The target is a DUF3052 domain-containing protein from Planctomycetota, and the sequence used here may be just one domain of it. The site spans a patch of strands and loops carrying aromatic and basic side chains, an acidic loop, and a helix with exposed nonpolar residues.

Target sequence: MAMESACHLKVGKERYEGKARMEADHIDFAGSTKYRFRIAELTAPRQEGPVVLFGFHGNTVSIDLHSEKTATHWIEHMLHPRTLADKLGIRDGQTIRIMNIDDPAFMNSLHNKSARVVHNGESRCDLVMLGVERASELRQIEDLCENLESDGAIWVVLPKSVRTVTKANVHAAAREAGLTPVEVVDFSETQAAHKIMRPAHARAKRATAKAR

The starting design is a 94-residue minibinder: DDDDFDDEHTPDTPEGRAYRRELRRRFREALAQFPPELRRNRRFRRNLRRFVRHGFVPVPNTLKPGVNAAGSQVYIEFRSPQGVIFPITINTSQ

In silico complex, binder last:
């Protein structure tokens, strides 16, 4: 649920009255001007009474929310956001293969996870993150299953608004590899992630091996 | 270049302008450690700028070819702002 409050904003020496809204990964301000403060790019978030303070791109920012309870709630969210890694189901102890994904916000979201990142196909992995820009790149999905845990998943990350690769292409490639689509999440402003997995009956046999 | 390093969310204050100048400096310093063909690759430059913007620094001498059949990827290790080293494959296709 989004959180919204009337506020007094200070950015450096500039001061504004308006409304601030806490979203999952950013704070939006709307008044006589507009700002977006990406939570992943904030520094030193802290509270002084009803005021939330942090650094952003060289500026000291303060947002007076007129409520100490609201400020406490916003600080807690800023310190423990539901990250992209969380939305992708990335958990401590997993091995994750990352291919053709060069998104620093995603990589940074892994910081709070004790997940092992690998770049080759020789390790057993719980998740494969596969970036694609063209439908022809989906042919590799079948080979990726060779070292994928039986309850593992492939997240296919593709642009939202191009014709070179579509959701239908991902579904067809999944079918050819014996996988089924199970979920879609927003990966970034320009990309969506499509989760594909083995059918449920094929997944159950490997759960006990991961407990180690 | 500077035009490709545009970030509309940075406040237009003296501090924000100094922040953008520092990012450009860090980007050029990071870029200088790579071979000329990568330094001229528009896609590589765009991706490197994004990592620099998020506080990542390429670890020297970790560059090697990626594993894709097309040869359009490179492998680089980056140090995160928290000091964690991540192996990253960057797309260089144009």
């Amino acid at each position: 649920m989004a959180m919204e409050s009337a506020c007094h904003l200070k950015v450096g020496k500039e001061r504004y009255e308006g409304k601030a809204r806490m979203e999952a990964d950013h704070i939006d301000f709307a008044g006589s001007t507009k700002y977006r403060f990406r939570i992943a790019e904030l520094t030193a978030p802290r509270q002084e009474g009803p005021v939330v303070l942090f650094g952003f791109h060289g500026n000291t920012v303060s947002i007076d929310l007129h409520s100490e309870k609201t400020a406490t709630h916003w600080i807690e969210h800023m310190l423990h956001p539901r990250t992209l890694a969380d939305k992708l189901g990335i958990r401590d102890g997993q091995t994750i293969r990352i291919m053709n994904i060069d998104d620093p916000a995603f990589m940074n979201s892994l910081h709070n996870k004790s997940a092992r990142v690998v770049h080759n196909g020789e390790s057993r992995c719980d998740l494969v993150m596969l970036g694609v820009e063209r439908a022809s790149e989906l042919r590799q999905i079948e080979d990726l299953c060779e070292n994928l845990e039986s309850d593992g998943a492939i997240w296919v990350v593709l642009p939202k608004s191009v014709r070179t690769v579509t959701k239908a292409n991902v579904h067809a490639a999944a079918r050819e590899a014996g996988l089924t689509p199970v979920e879609v999440v927003d990966f970034s402003e320009t990309q969506a992630a499509h989760k594909i997995m083995r059918p449920a009956h094929a997944r159950a046999k490997r759960a006990t091996a991961k407990a180690r | 270049d500077d035009d490709d390093f545009d970030d509309e969310h940075t406040p237009d204050t003296p501090e924000g302008r100094a922040y953008r100048r520092e990012l450009r400096r860090r980007f050029r310093e990071a870029l200088a450690q790579f071979p000329p063909e990568l330094r001229r690759n528009r896609r590589f430059r765009r991706n490197l700028r994004r990592f620099v913007r998020h506080g990542f620094v390429p670890v020297p001498n970790t560059l090697k070819p990626g594993v894709n059949a097309a040869g359009s990827q490179v492998y680089i290790e980056f140090r995160s702002p928290q000091g964690v080293i991540f192996p990253i494959t960057i797309n260089t296709s144009q």

All structures and binding effects here are computed, and it would take experiments to confirm them.

The first variant changes binder proline 11 to alanine. Pro11 nestles among the target's Val11, Tyr35, Phe56 and Asn59. The substitution is predicted to destabilize the complex. The variant cannot be placed reliably, so its contacts are unknown, but alanine probably gives up both the ring's nonpolar surface and its restraint on the loop.

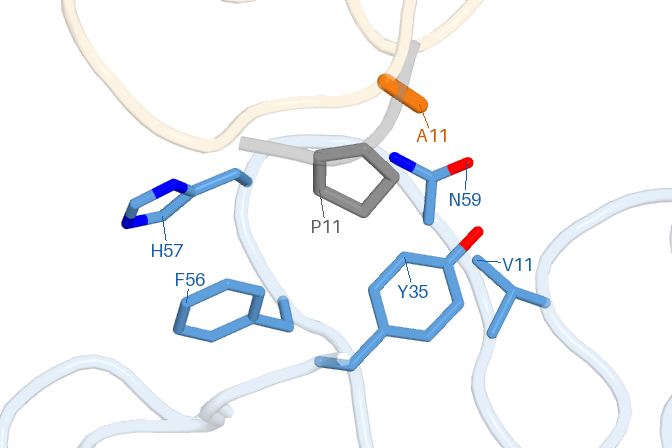
Proline 11 to alanine, overlaid on the earlier pose near target Val11, Tyr35 and Phe56, with the old side chain gray, the new one orange and target residues blue. Only one of the repeated predictions is pictured each time, with dashes for its possible hydrogen bonds; a bond that most other predictions lack is treated as absent in the text.

Next door, binder threonine 10 to tyrosine replaces a residue that lies against target His57 and hydrogen-bonds to it. The modelled interaction gets weaker. The pose shifts, the tyrosine only grazes Lys34, Arg36, Arg38 and His57, and binder His9 trades its hydrogen bond to target Arg38 for one to Arg36. The large ring apparently cannot reproduce threonine's close polar fit.

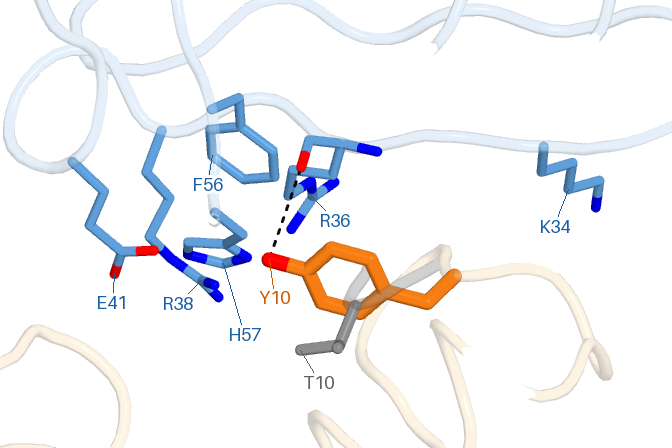
Threonine 10 to tyrosine, with target Arg36, Arg38 and His57.

In the binder's third strand, asparagine 91 to serine shortens a residue that hydrogen-bonds to target Asn100 and, through its backbone, to Asp102. Predicted stability is about the same. Serine keeps the backbone bond and loses the one to Asn100, which therefore seems dispensable.

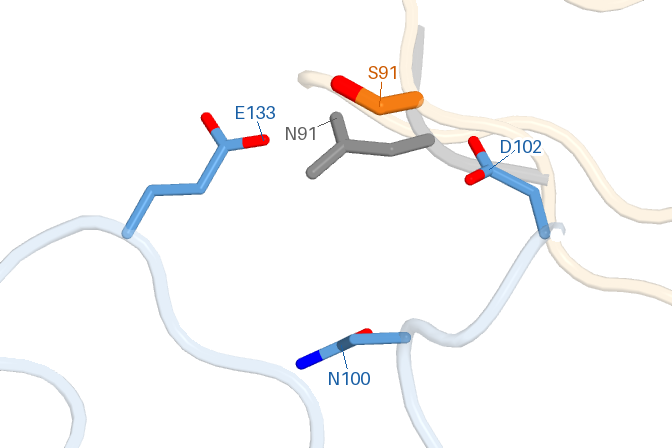
Asparagine 91 to serine, with target Asn100 and Asp102.

Tyrosine 19 to glutamate alters the binder's first helix, where the ring rests against target His57. This is predicted to destabilize the complex severely. No dependable pose emerges, though a reasonable inference is that a flexible, charged side chain is a poor substitute for an aromatic face against histidine.

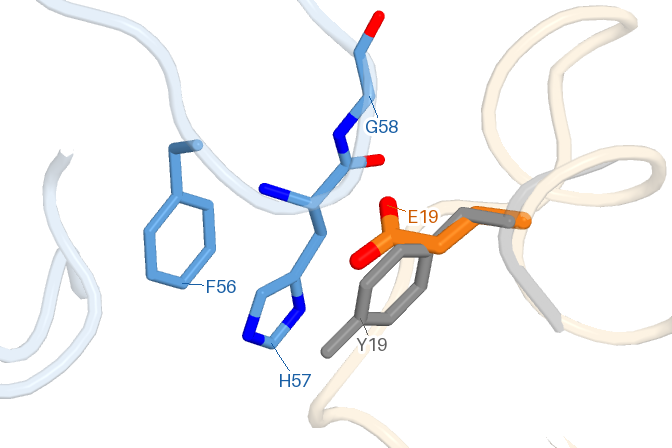
Tyrosine 19 to glutamate, overlaid on the earlier pose near target Phe56, His57 and Gly58.

In the same helix, glutamate 15 to leucine removes a charge from beside target Gly58 and Asn59. The modelled interaction is essentially unchanged. In a shifted pose, leucine touches target Val11, Glu14 and Asn59 and makes a backbone hydrogen bond to Glu14, while binder Asp7 and His9 lose their polar links to Arg38. The gains and losses may cancel.

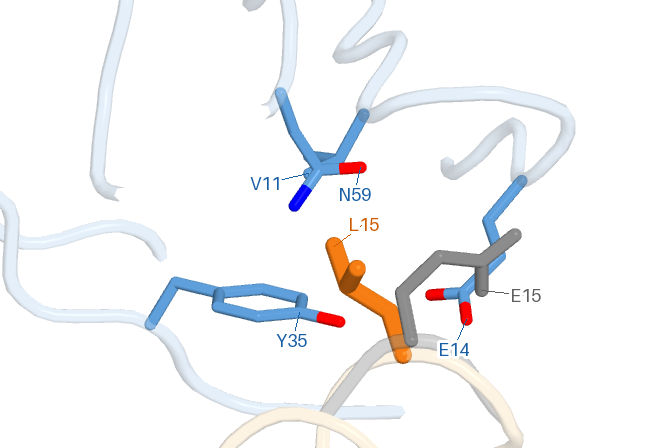
Glutamate 15 to leucine near target Val11, Glu14 and Asn59, with the old binder overlaid on the new pose.

Binder histidine 9 to glutamine changes a loop residue that leans on target Arg36 and Arg38 and hydrogen-bonds to the latter. Predicted stability holds steady. Glutamine contacts the target's Arg36 and Phe56, and the salt bridge from binder Asp7 to Arg38 disappears, again suggesting that the links to Arg38 are negotiable.

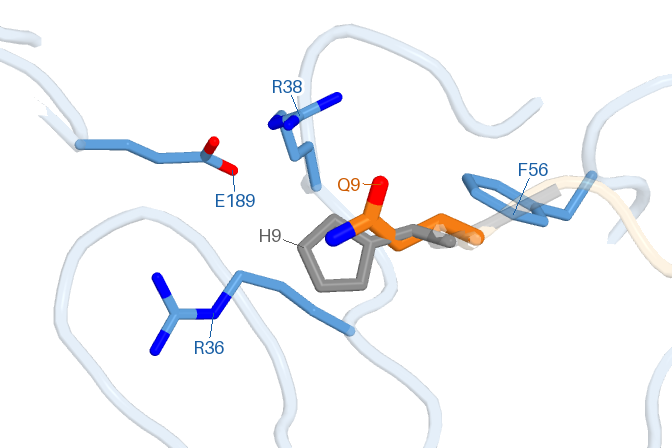
Histidine 9 to glutamine, with target Arg36, Arg38 and Phe56.

Phenylalanine 86 to methionine is a substitution in the binder's third strand, where the ring meets Met107 and Leu110 on the target helix. The modelled interaction gets much stronger, and this variant becomes the running best. Methionine retains only the Met107 contact, and binder Gln73 loses its hydrogen bond to target Asn100, so the contacts do not explain the gain. A flexible nonpolar chain may simply settle against the helix more easily than a rigid ring.

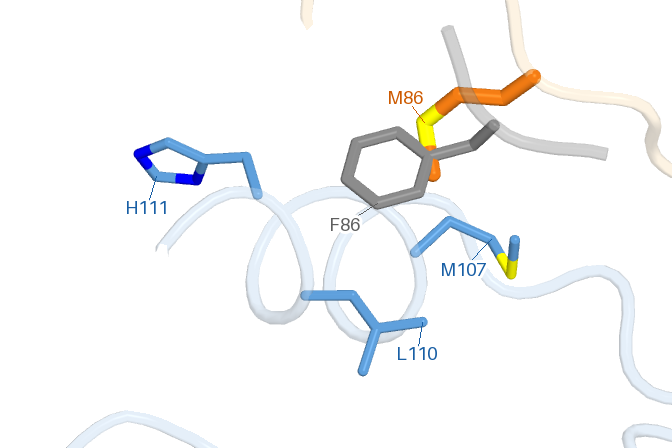
Phenylalanine 86 to methionine, with target Met107, Leu110 and His111.

With Met86 in place, the next variant changes arginine 43 to asparagine in the binder's third helix, where the arginine forms a salt bridge with target Glu133. The complex is predicted to be strongly destabilized. Asparagine makes no lasting contact with the target, presumably because it has neither the reach nor the charge to pair with the glutamate.

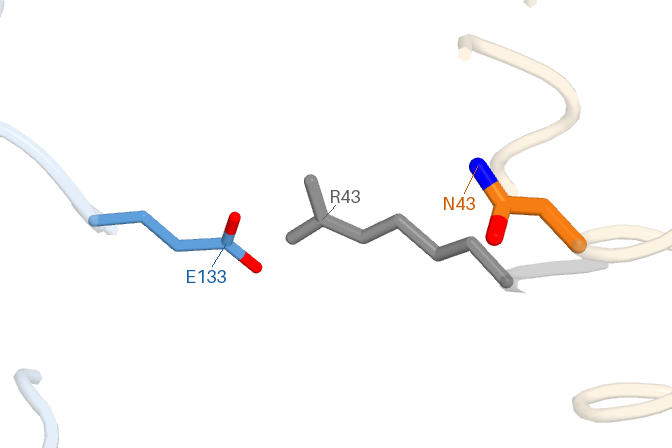
Arginine 43 to asparagine, with target Glu133.

Binder aspartate 7 to asparagine neutralizes a residue that pairs with target Arg38 but also sits near the negatively charged Glu41. The modelled interaction stays about level. Asparagine merely brushes Arg38, and binder His9 lets go of that arginine too. Losing an attraction and a repulsion together could leave little net effect.

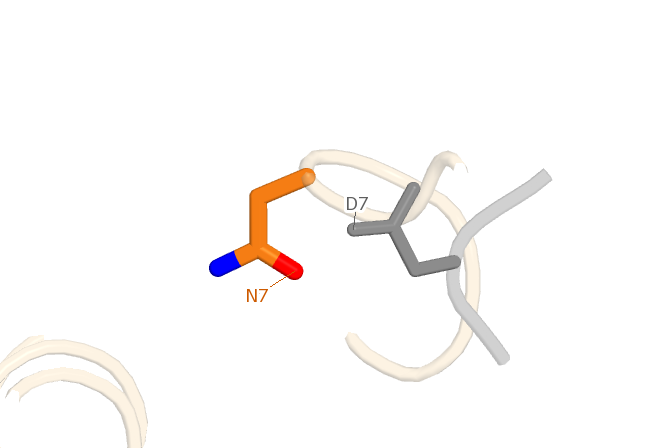
Aspartate 7 to asparagine, with the old binder overlaid on the new pose and no target residue close enough to draw.

Glutamate 15 to threonine revisits the binder position that, in the running best, touches target Gly58. Predicted stability hardly moves. The pose shifts, with threonine contacting target Val11 and hydrogen-bonding to Glu14, while binder Thr10 loses its hydrogen bond to His57. Since glutamate, leucine and threonine fare alike, this position seems to have no strong chemical preference.

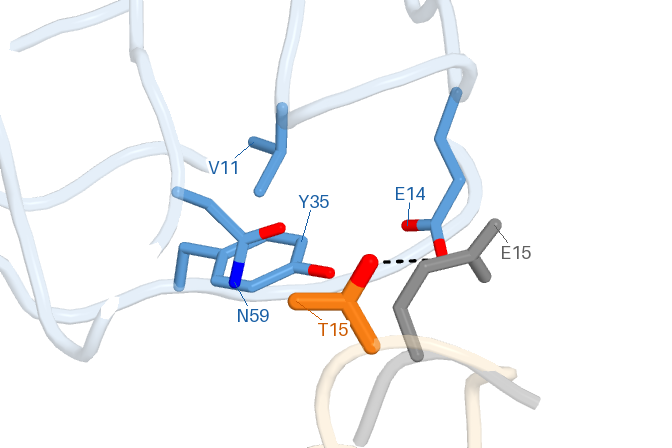
Glutamate 15 to threonine near target Val11, Glu14 and Tyr35, with the old binder overlaid on the new pose.

Arginine 53 to leucine, in the binder's third helix, takes away a positive charge lying close to target Arg38. The modelled interaction is neither stronger nor weaker. Leucine finds no persistent partner, so the apparent repulsion probably costs little, as is common for long side chains that can turn toward water.

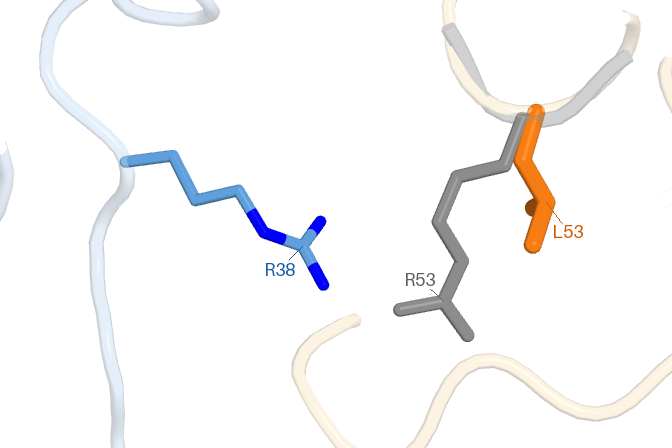
Arginine 53 to leucine, with target Arg38.

Back in the third strand, binder threonine 89 to asparagine replaces a residue that only skims target Asn100, Ile101 and Asp102. This is predicted to stabilize the complex, and Asn89 joins Met86 in the running best. The asparagine hydrogen-bonds to target His119, and binder Gln73 recovers its bond to Asn100. The amide's extra reach likely lets it find polar partners that threonine misses.

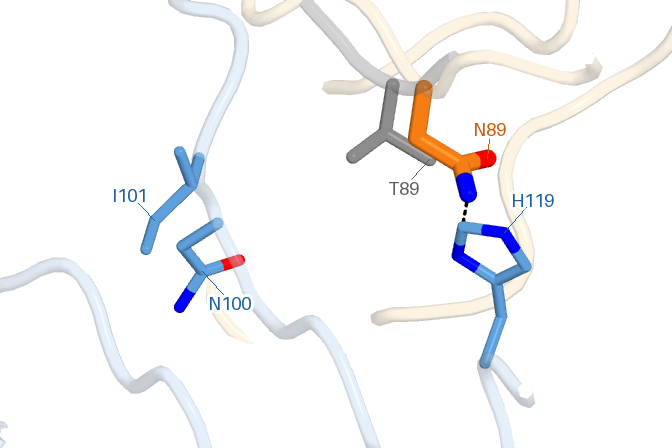
Threonine 89 to asparagine, with target Asn100, Ile101 and His119.

Proline 87 to leucine changes a residue of the same binder strand that has only a glancing contact with target His119. The modelled interaction gets stronger, so Leu87 is carried forward too. Leucine lies against His119 and forms a backbone hydrogen bond with it, while binder Asn89 gives up its own bond to that histidine. Proline lacks a backbone NH and restricts strand geometry, so replacing it plausibly helps the main chain as well as adding nonpolar contact.

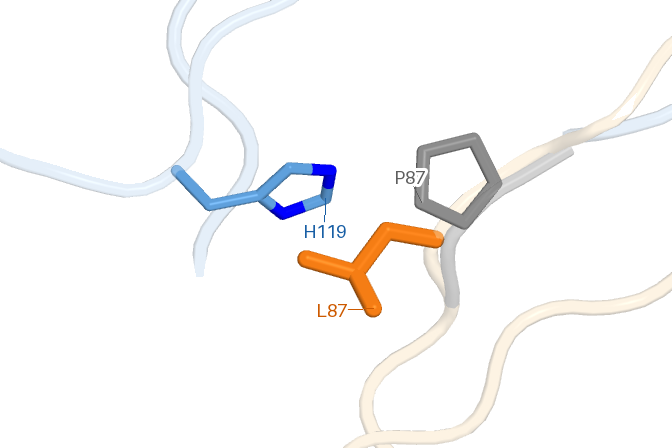
Proline 87 to leucine, with target His119.

Binder aspartate 12 to asparagine alters a loop residue with no regular target contact. There is no appreciable change in predicted stability. The asparagine comes just within reach of target Glu14, probably too loosely for the loss of charge to matter.

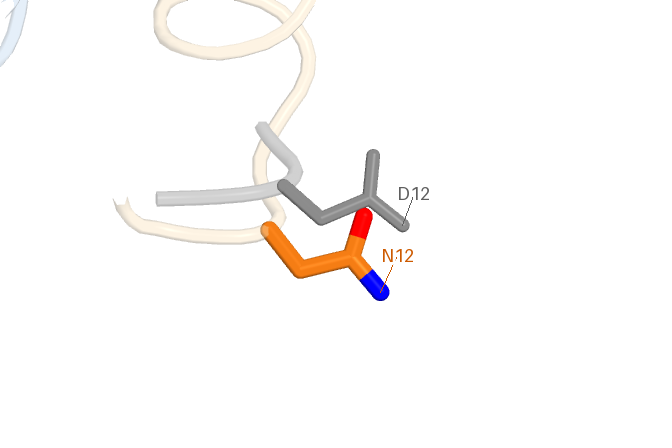
Aspartate 12 to asparagine, with no target residue close enough to draw.

Arginine 43 to methionine puts a long, uncharged chain at the binder position that pairs with target Glu133. The substitution is predicted to destabilize the complex. Methionine does not engage the target, and gains elsewhere, including a salt bridge from binder Arg50 to target Asp102, do not make up for it. Taken with the asparagine variant, this suggests that length alone is insufficient and the positive charge matters.

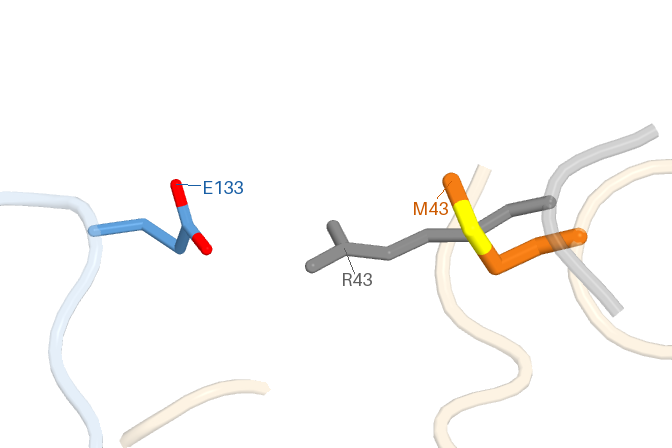
Arginine 43 to methionine, with target Glu133.

Binder isoleucine 88 to tryptophan enlarges a strand residue that sits against target Met107. The modelled interaction gets weaker. Tryptophan does reach widely, touching target Ile98, Phe106, Met107, Leu110, Val117 and His119 and hydrogen-bonding to the Ile101 backbone. However, the hydrogen bonds from binder Tyr19 to His57 and from binder Asn68 to Asn100 are lost. Accommodating the bulky ring may strain the surrounding fit, a reminder that more contact need not mean a better interface.

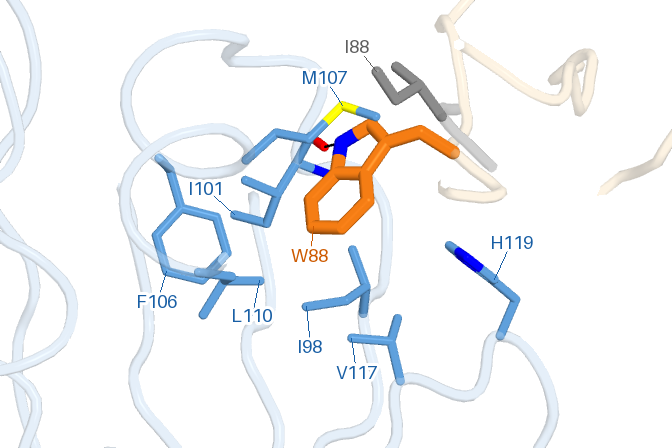
Isoleucine 88 to tryptophan, with target Ile101, Phe106, Met107, Leu110 and His119.

Phenylalanine 51 to leucine, in the binder's third helix, replaces a ring that spreads across target Asp102, Asp103 and Pro104. A large destabilization of the complex is predicted. Leucine reaches only Pro104, and binder Arg50 and Asn68 lose their hydrogen bonds to the Asp102 backbone and Asn100, respectively. The broad, flat ring probably both covers this loop and holds the neighbouring polar contacts in place.

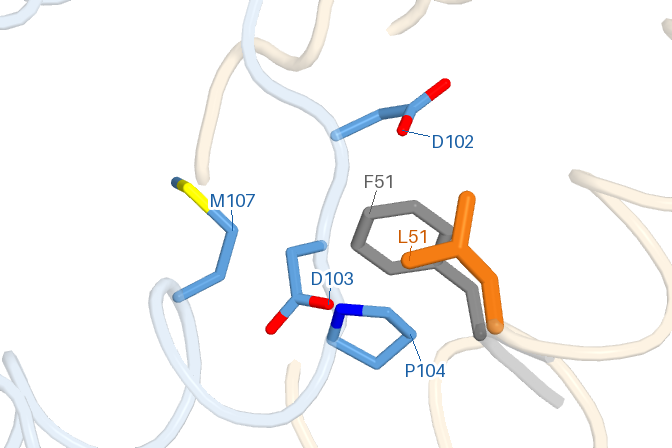
Phenylalanine 51 to leucine, with target Asp102, Asp103 and Pro104.

The best design overall combines phenylalanine 86 to methionine, threonine 89 to asparagine and proline 87 to leucine, all in the third strand. Its modelled interaction is much stronger than that of the starting design, and its interface is predicted with confidence.

Final sequence: DDDDFDDEHTPDTPEGRAYRRELRRRFREALAQFPPELRRNRRFRRNLRRFVRHGFVPVPNTLKPGVNAAGSQVYIEFRSPQGVIMLININTSQ

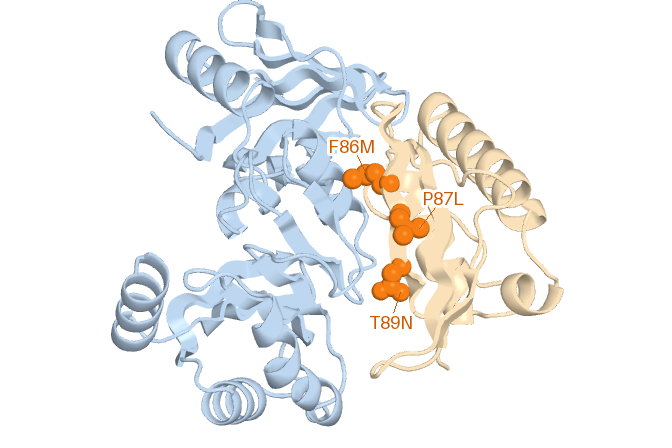
The whole final complex, with the target pale blue, the binder pale orange and the side chains that differ from the start shown as orange spheres.

For this target, the predictions favor a binder strand fitted closely to Met107, His119 and the loop around Asn100. That means a flexible nonpolar methionine at binder position 86, a leucine at 87 that offers His119 both its side chain and its backbone, and a moderately sized isoleucine at 88. Position 89 suits an amide, which in the final design hydrogen-bonds to the target's Asn100 backbone.

On the binder's third helix, they favor a positive charge at 43 for target Glu133 and an aromatic ring at 51 over Asp102 to Pro104, flanked by Asn47 and Arg50, which make polar contacts but were not varied. Around target Tyr35, Phe56 and His57, they favor keeping the binder's small polar Thr10, rigid Pro11 and aromatic Tyr19. Binder positions 7, 9, 12, 15, 53 and 91 tolerate the substitutions tried, with no predicted gain.

The changes the predictions argue against are bulky rings at 10 or 88, a smaller side chain at 11 or 51, an acid at 19, and loss of the charge at 43.